User: The target is a DNA-binding helix-turn-helix protein from Bifidobacterium, or possibly one domain of it: MTFQESLSKAIELQRVRLGVSVAEFAERLGITRQYYYELRQNKTLWKIDDLGKIAEALELESVWTLLDMAKHESGLVQNLAV

The starting design is a minibinder of 72 residues: NSPNSELLEKLKSIKQQLNEKLDQIFVQFVEARADPEATEAELRRLLRQMRDVIKAIRRVMRAIRAVERAMQ

Co-folded model of the target and the binder:
């Protein structure tokens, strides 16, 4: 799983956990719903410089928390069995 | 093959190479996050490398879209 796919999956899972709609989440980020779906489909890429805003919109404590969630979704760590 | 078709294939190849590089850096980041000896400075350096590769991918994607429009 690529970095962008792992990050997008972590973001979507946290959005769902919060119970925040795609429309509300897109508004928090200042993007359209369509642009969010393009990010989910890997038709465009999340920017590293936006990770702070993304973490804030997901009510996470830090960029590091967000990146740890992406790391978990990647399957690249030593734990290949789920 | 038209010059635009050849350019499009070259741009797609460059995009693929950059995606492979991004994933290599991400593996390094994952390994560094798991390493108790890794410093925050090293982690931030890896993030800057990822940022720079992502910027390059986005430029290539814009170029691909421009060539595709020119072929219509």

Where do they meet?

Reply: The binder lays two helices across a largely hydrophobic surface. Helix 1 covers target F3, L67, K71 and L76, with binder D23 hydrogen-bonding to the backbone of target F3 and binder R33 forming a salt bridge with target D68. Helix 2 runs from target W64 past I48 to the loop around L45.

These structures and every effect on binding are a prediction model's presumably sensible guesses, and none is a measurement.

User: Call the best design so far the parent, and make each swap on that binder. How does a mutant with V30Y, L43M and I54F do?

Reply: It ranks far lower. In the parent, V30 touches target K71, L43 meets target W64, and I54 fits among target F3, L45 and I48. The mutant cannot be placed reliably, so its contacts are unknown. The new aromatic rings may be too bulky, but no swap can be singled out.

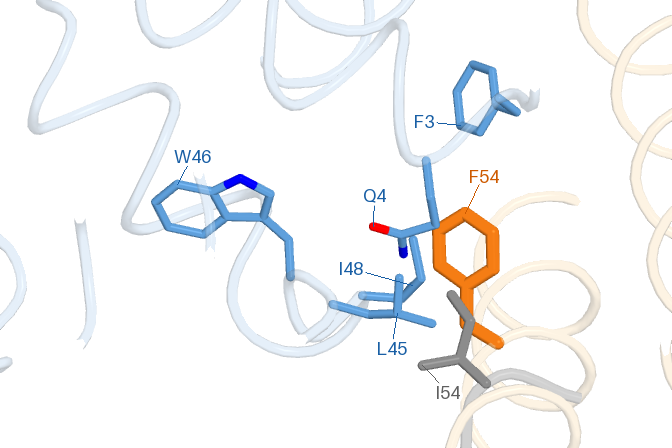
I54F is shown near target F3, L45 and I48, with the old side chain gray, the new one orange and target residues blue. In every panel, a dashed line is a polar contact in that particular model; the text goes by what most predictions agree on, which may be fewer bonds.

User: What about R51N alone?

Reply: That ranks lower than the parent. R51, on helix 2, lies against target I48 and D49. Asparagine hydrogen-bonds to D49 and the I48 backbone, while binder I54 loses touch with target F3. The new bonds may not make up for losing a long, positive side chain beside an acidic residue.

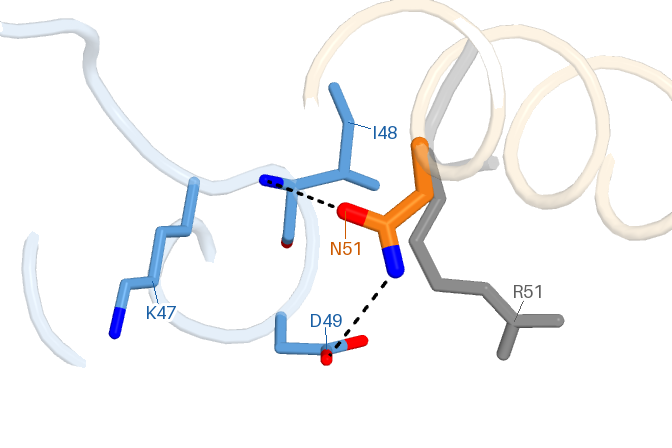
R51N is shown with target K47, I48 and D49.

User: And I25L?

Reply: It ranks higher and becomes the parent. Neither isoleucine nor leucine at this helix 1 position has a lasting contact with the target, although binder L47 now reaches target I48. Leucine generally suits a helix better than beta-branched isoleucine, so the benefit may come through the binder's own fold.

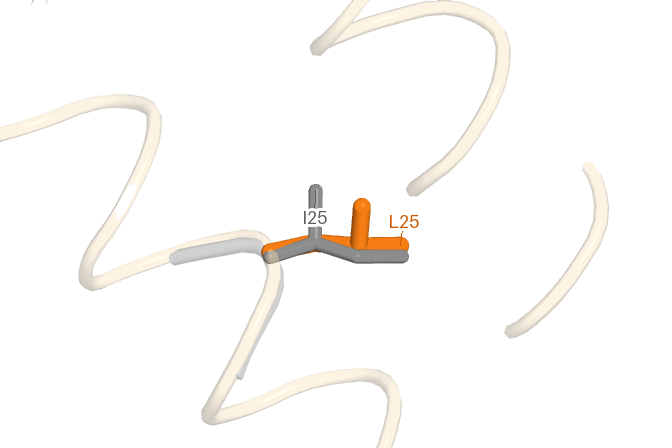
I25L is shown, with no target residue near enough to draw.

User: What does R44Y do?

Reply: The mutant ranks much lower. On helix 2, tyrosine rests against target W64, as arginine does. Elsewhere, binder F26 loses target S6, binder E40 loses target W64, and binder L47 loses target I48. This suggests a shifted interface, though the contacts do not really explain so large a drop.

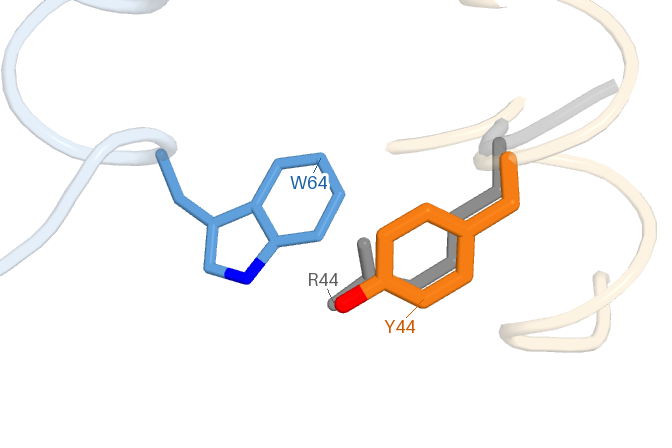
R44Y is shown beside target W64.

User: How about L22G, R33N and I54A together?

Reply: They rank far lower. The parent's L22 touches target F3, its R33 meets target W64 and pairs with D68, and its I54 covers target F3, L45 and I48. No trustworthy arrangement emerges for the mutant. Shortening all three plausibly strips away packing and the salt bridge, and glycine may loosen helix 1.

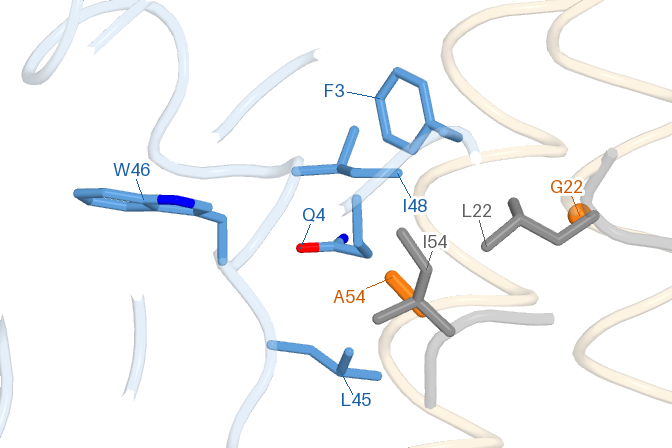
I54A and L22G are shown with target F3, L45 and I48.

User: What happens with L22A, E40D and R44Q?

Reply: This one also ranks far below the parent. Alanine gives up the contact of binder L22 with target F3, and aspartate falls short of target W64, which binder E40 reaches. Glutamine still touches W64. Binder F26 also shifts from target S6 and S74 toward A70 and K71. Thinner cover over the target's aromatic rings is one possible cause.

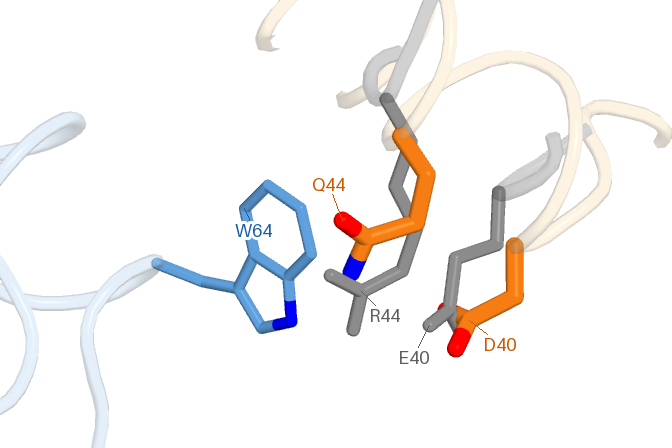
R44Q and E40D are shown around target W64.

User: And N19T, R44Y and I54V?

Reply: The combination ranks higher, and all three swaps carry forward. Threonine on helix 1 touches target T2, where asparagine has no stable contact. Valine on helix 2 keeps target L45 and I48 but releases F3, and tyrosine stays against target W64.

Since R44Y alone ranks much lower on the same parent, N19T, I54V or both appear to offset it or change how it fits. A swap's effect can depend on the swaps around it.

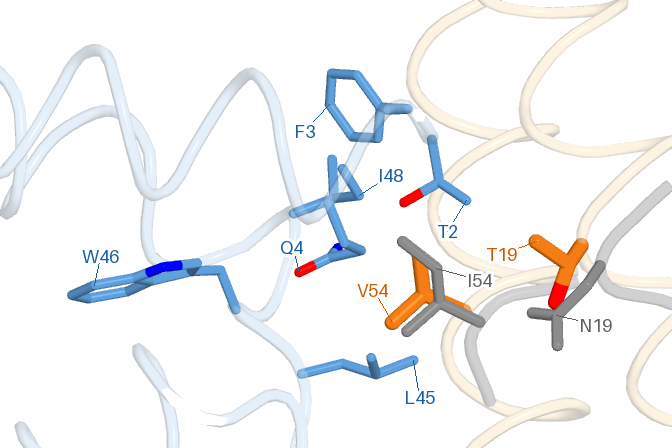
I54V and N19T are shown with target T2, F3, L45 and I48.

User: What comes of F26E, E31Q and Y44D?

Reply: The result ranks far lower. In the parent, F26 nestles among target F3, A70, K71 and L76, Y44 leans on target W64, and E31 has no regular partner on the target. The mutant's placement is too uncertain to read. Putting carboxylates where rings cover hydrophobic surface is probably costly, because charged groups resist leaving water.

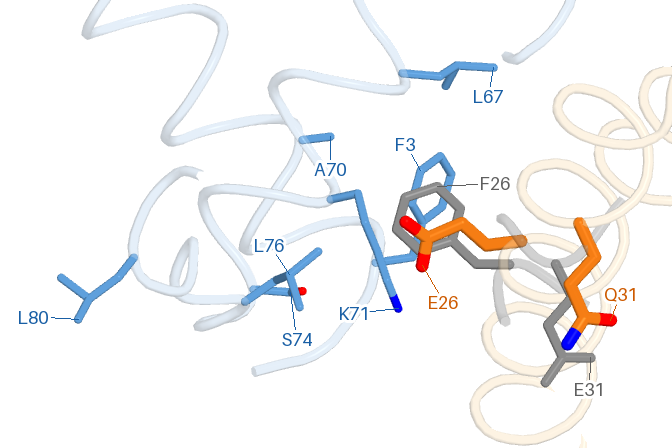
F26E and E31Q are shown with target F3, A70, K71 and L76.

User: How do V27L, A56P and I57M fare?

Reply: They rank higher, giving a new parent. Leucine keeps position 27 on target L76, methionine keeps position 57 on target L45, and position 56 stays out of the interface.

The gains lie further along helix 2: R58 hydrogen-bonds to target Y35, M61 touches target T44, and R65 bonds to the backbone of target K43. Proline can bend a helix and might tilt this end toward the target's loop, but its share is not isolated.

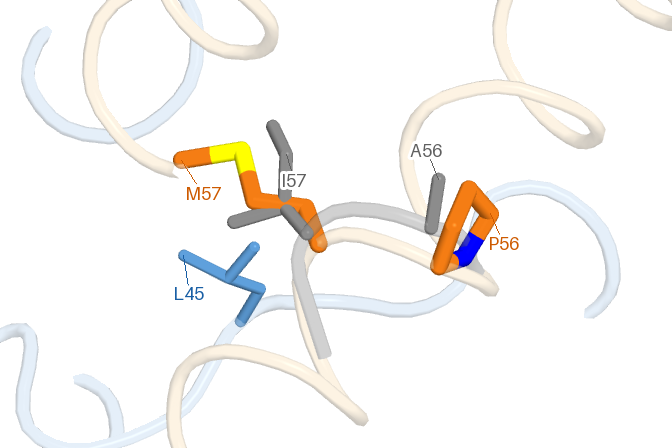
I57M and A56P are shown with target L45.

User: What about F26L, L43V and R51P?

Reply: That mutant ranks much lower. The parent uses F26 in the patch by target F3, L43 on target W64, and R51 on target I48 and D49. With no dependable model of the new complex, I can only infer that smaller side chains leave gaps, or that proline distorts helix 2 in the middle of its contact face.

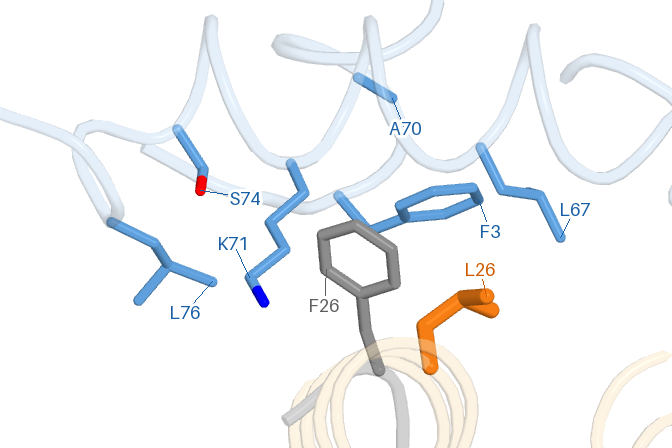
F26L is shown among target F3, A70, K71 and L76.

User: And D23A, F29Y and L47F?

Reply: These rank far lower too. Tyrosine keeps position 29 on target W64 and L67 and adds hydrogen bonds to target D68 and the W64 backbone. Phenylalanine extends position 47 from target I48 and W64 to L51 and V63 as well.

Alanine, however, loses the hold of binder D23 on target T2 and the F3 backbone, and binder T19 leaves T2. That loss may outweigh the gains, or the larger rings may push the binder out of position.

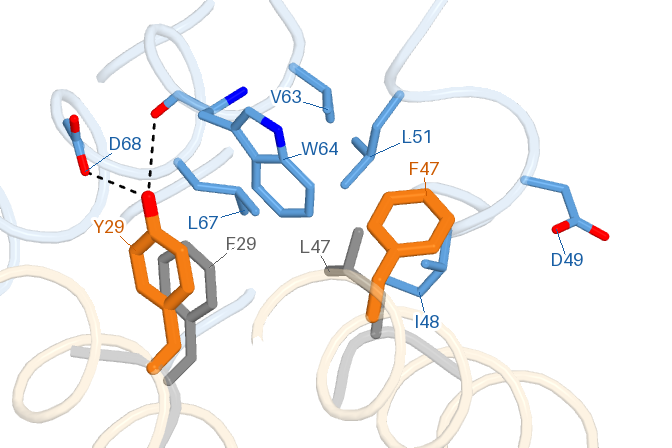
L47F and F29Y are shown with target I48, L51, V63, W64, L67 and D68.

User: Does A66R change anything?

Reply: It ranks about level with the parent and is not kept. Near the end of helix 2, neither alanine nor arginine settles against the target, which probably explains why the extra size and charge matter little.

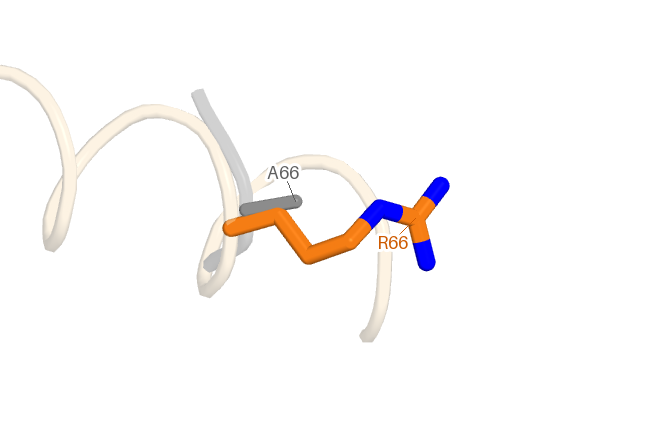
A66R is shown, with no target residue within drawing range.

User: What do F26M, V30Y and R33L give?

Reply: A mutant that ranks far lower. Methionine touches target T2 and F3, giving up the ring's contacts with A70, K71 and L76. Tyrosine, replacing a valine on target K71 and L76, spreads over F3, A70, K71 and S74 and hydrogen-bonds to S6. Leucine meets target L67 and K71, abandoning arginine's W64 contact and D68 salt bridge. The repacked helix 1 seems a poor substitute for the original ring and charge pair.

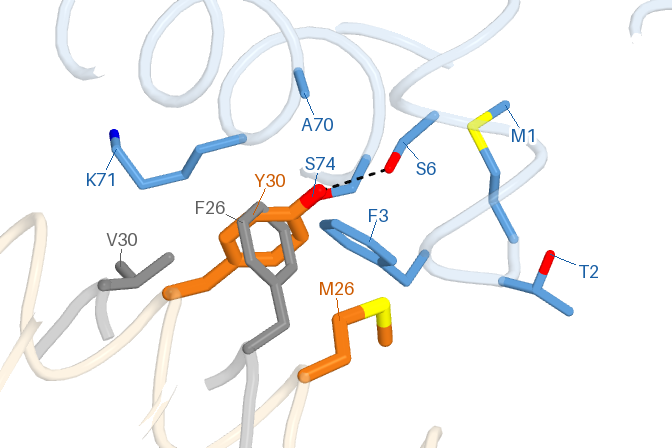
V30Y and F26M are shown with target T2, F3, S6, A70, K71 and S74.

User: How about R33A, K55V and M61V?

Reply: This ranks lower. Alanine removes the links from binder R33 to target W64 and D68. Valine at 61 reaches only target L45, where methionine also spans K43 and T44, and position 55 has no persistent contact either way. New salt bridges, from binder R51 to target D49 and binder R65 to target E38, apparently do not repay the losses.

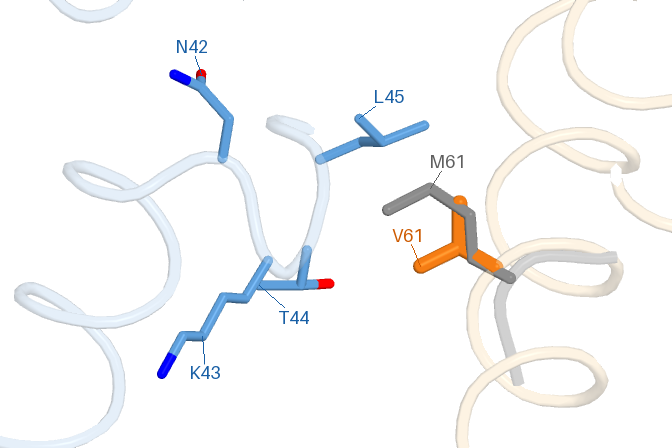
M61V is shown beside target N42, K43, T44 and L45.

User: And D23P, L27I and R65K?

Reply: Together they rank far below the parent. Isoleucine preserves the contact with target L76, and lysine the bond to the backbone of target K43. Proline loses aspartate's contact with target T2 and its bond to the F3 backbone, while binder T19 and L22 come away from those same residues. Disruption of helix 1 by proline is the likeliest reading, though it is not tested alone.

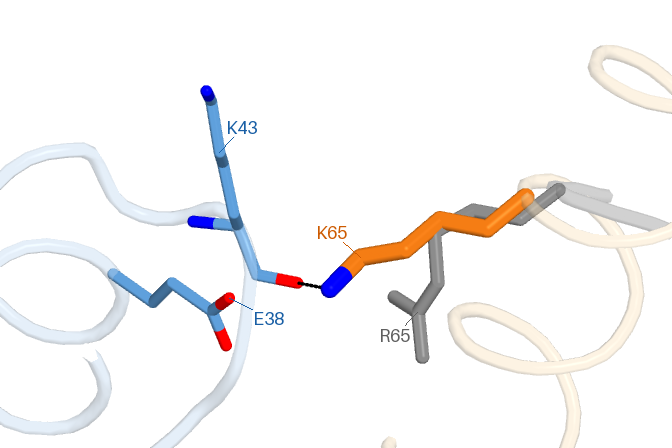
R65K is shown with target E38 and K43.

User: What happens with L22Q, F26L and M61L?

Reply: The mutant ranks much lower. The parent's L22 and F26 both press against target F3, and its M61 lies along the target loop from K43 to L45. The prediction settles on no clear placement for the mutant. A polar residue at 22 and a smaller one at 26 could leave target F3 poorly covered.

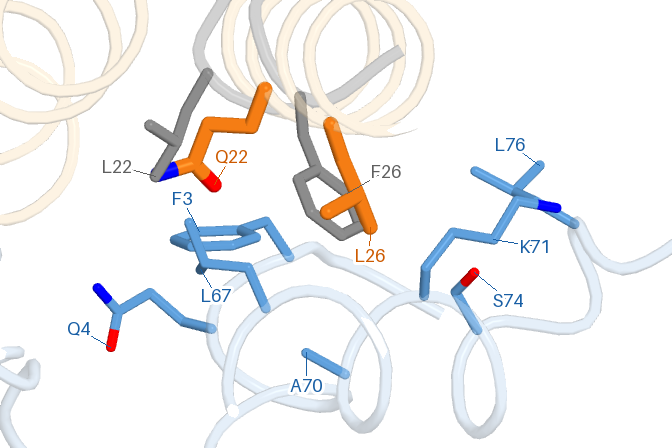
F26L and L22Q are shown with target F3, A70, K71 and L76.

User: What about F26M, Y44L and R58L?

Reply: It ranks far lower as well. Methionine keeps target F3, A70 and K71 but loses L76, and leucine at 44 still meets target W64. Leucine at 58 stays against target L45 and K47 and removes a positive charge near that lysine. It also forfeits arginine's hydrogen bonds to target Y35, T44 and the L45 backbone, which may matter more than the relieved repulsion.

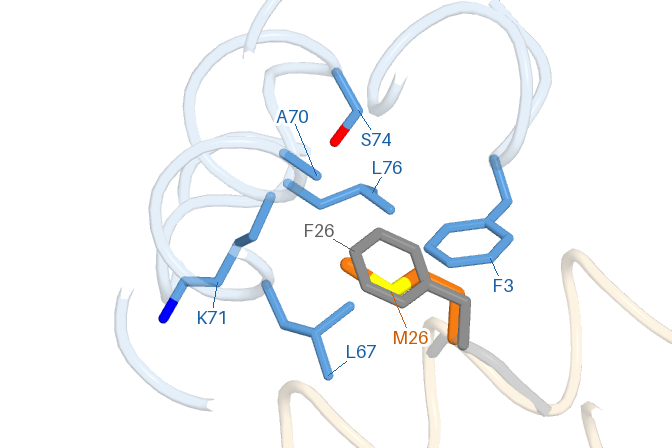
F26M is shown among target F3, A70, K71 and L76.

User: And E9A, Y44R and P56A?

Reply: The ranking is essentially unchanged, so the parent stays. Binder positions 9 and 56 are off the interface before and after, and arginine takes tyrosine's place against target W64. Two of these swaps restore starting residues, which suggests that neither Y44 nor P56 is essential here and weakens the idea of a helpful proline bend.

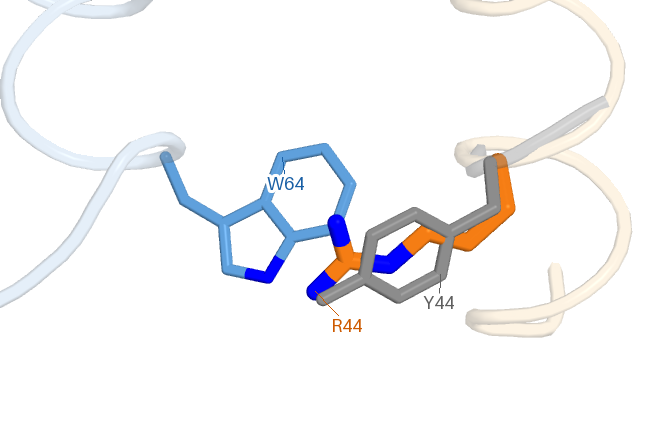
Y44R is shown beside target W64.

User: How do L22A, Y44F and L47E do?

Reply: They rank far lower. In the parent, L22 touches target F3, Y44 touches target W64, and L47 sits between target I48 and W64. The mutant yields no credible complex to inspect. Glutamate would put a charge in a hydrophobic stretch of the interface, and alanine would cover less of F3, so either could contribute.

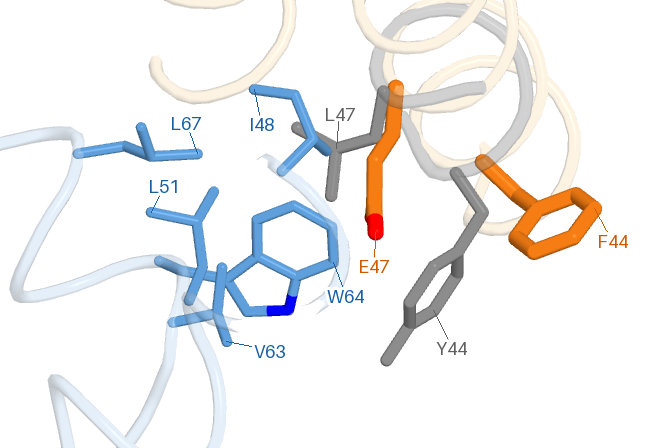
L47E and Y44F are overlaid on the parent's pose, with target I48, L51, V63, W64 and L67.

User: Which design is best overall?

Reply: The one carrying N19T, I25L, V27L, R44Y, I54V, A56P and I57M. It ranks far higher than the start, and its interface is predicted with confidence.

Its sequence is: NSPNSELLEKLKSIKQQLTEKLDQLFLQFVEARADPEATEAELYRLLRQMRDVVKPMRRVMRAIRAVERAMQ

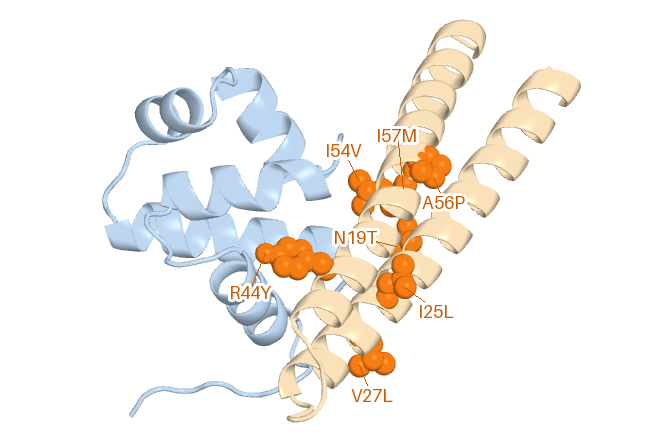
The whole final complex is shown with the target pale blue, the binder pale orange and the side chains that differ from the start as orange spheres.

User: What does this target want from a binder?

Reply: The predictions favor a continuous hydrophobic face with polar anchors at its edges, though most of the evidence comes from combined swaps.

On helix 1, they favor L22 and the ring of F26 against target F3, aliphatic residues at 27 and 30 by target L76, and F29 over target W64 and L67. The anchors are binder D23, bonded to the backbone of target F3, and binder R33, paired with target D68. Away from the interface, leucine is preferred to isoleucine at 25.

On helix 2, they favor E40, L43 and L47 around target W64, with arginine or tyrosine at 44 depending on the other residues. Arginine outranks asparagine at 51, beside target D49. Binder V54, M57 and M61 cover target L45, while R58 and R65 hydrogen-bond to the backbone of that loop.

Mutants rank lower when they shrink binder 22 or 26, put acidic residues at 26 or 47, remove the anchors at 23, 33 or 58, or place proline at contact positions 23 or 51. The same holds for those with larger rings at 30, 47 or 54, even where the modelled interface gains new contacts.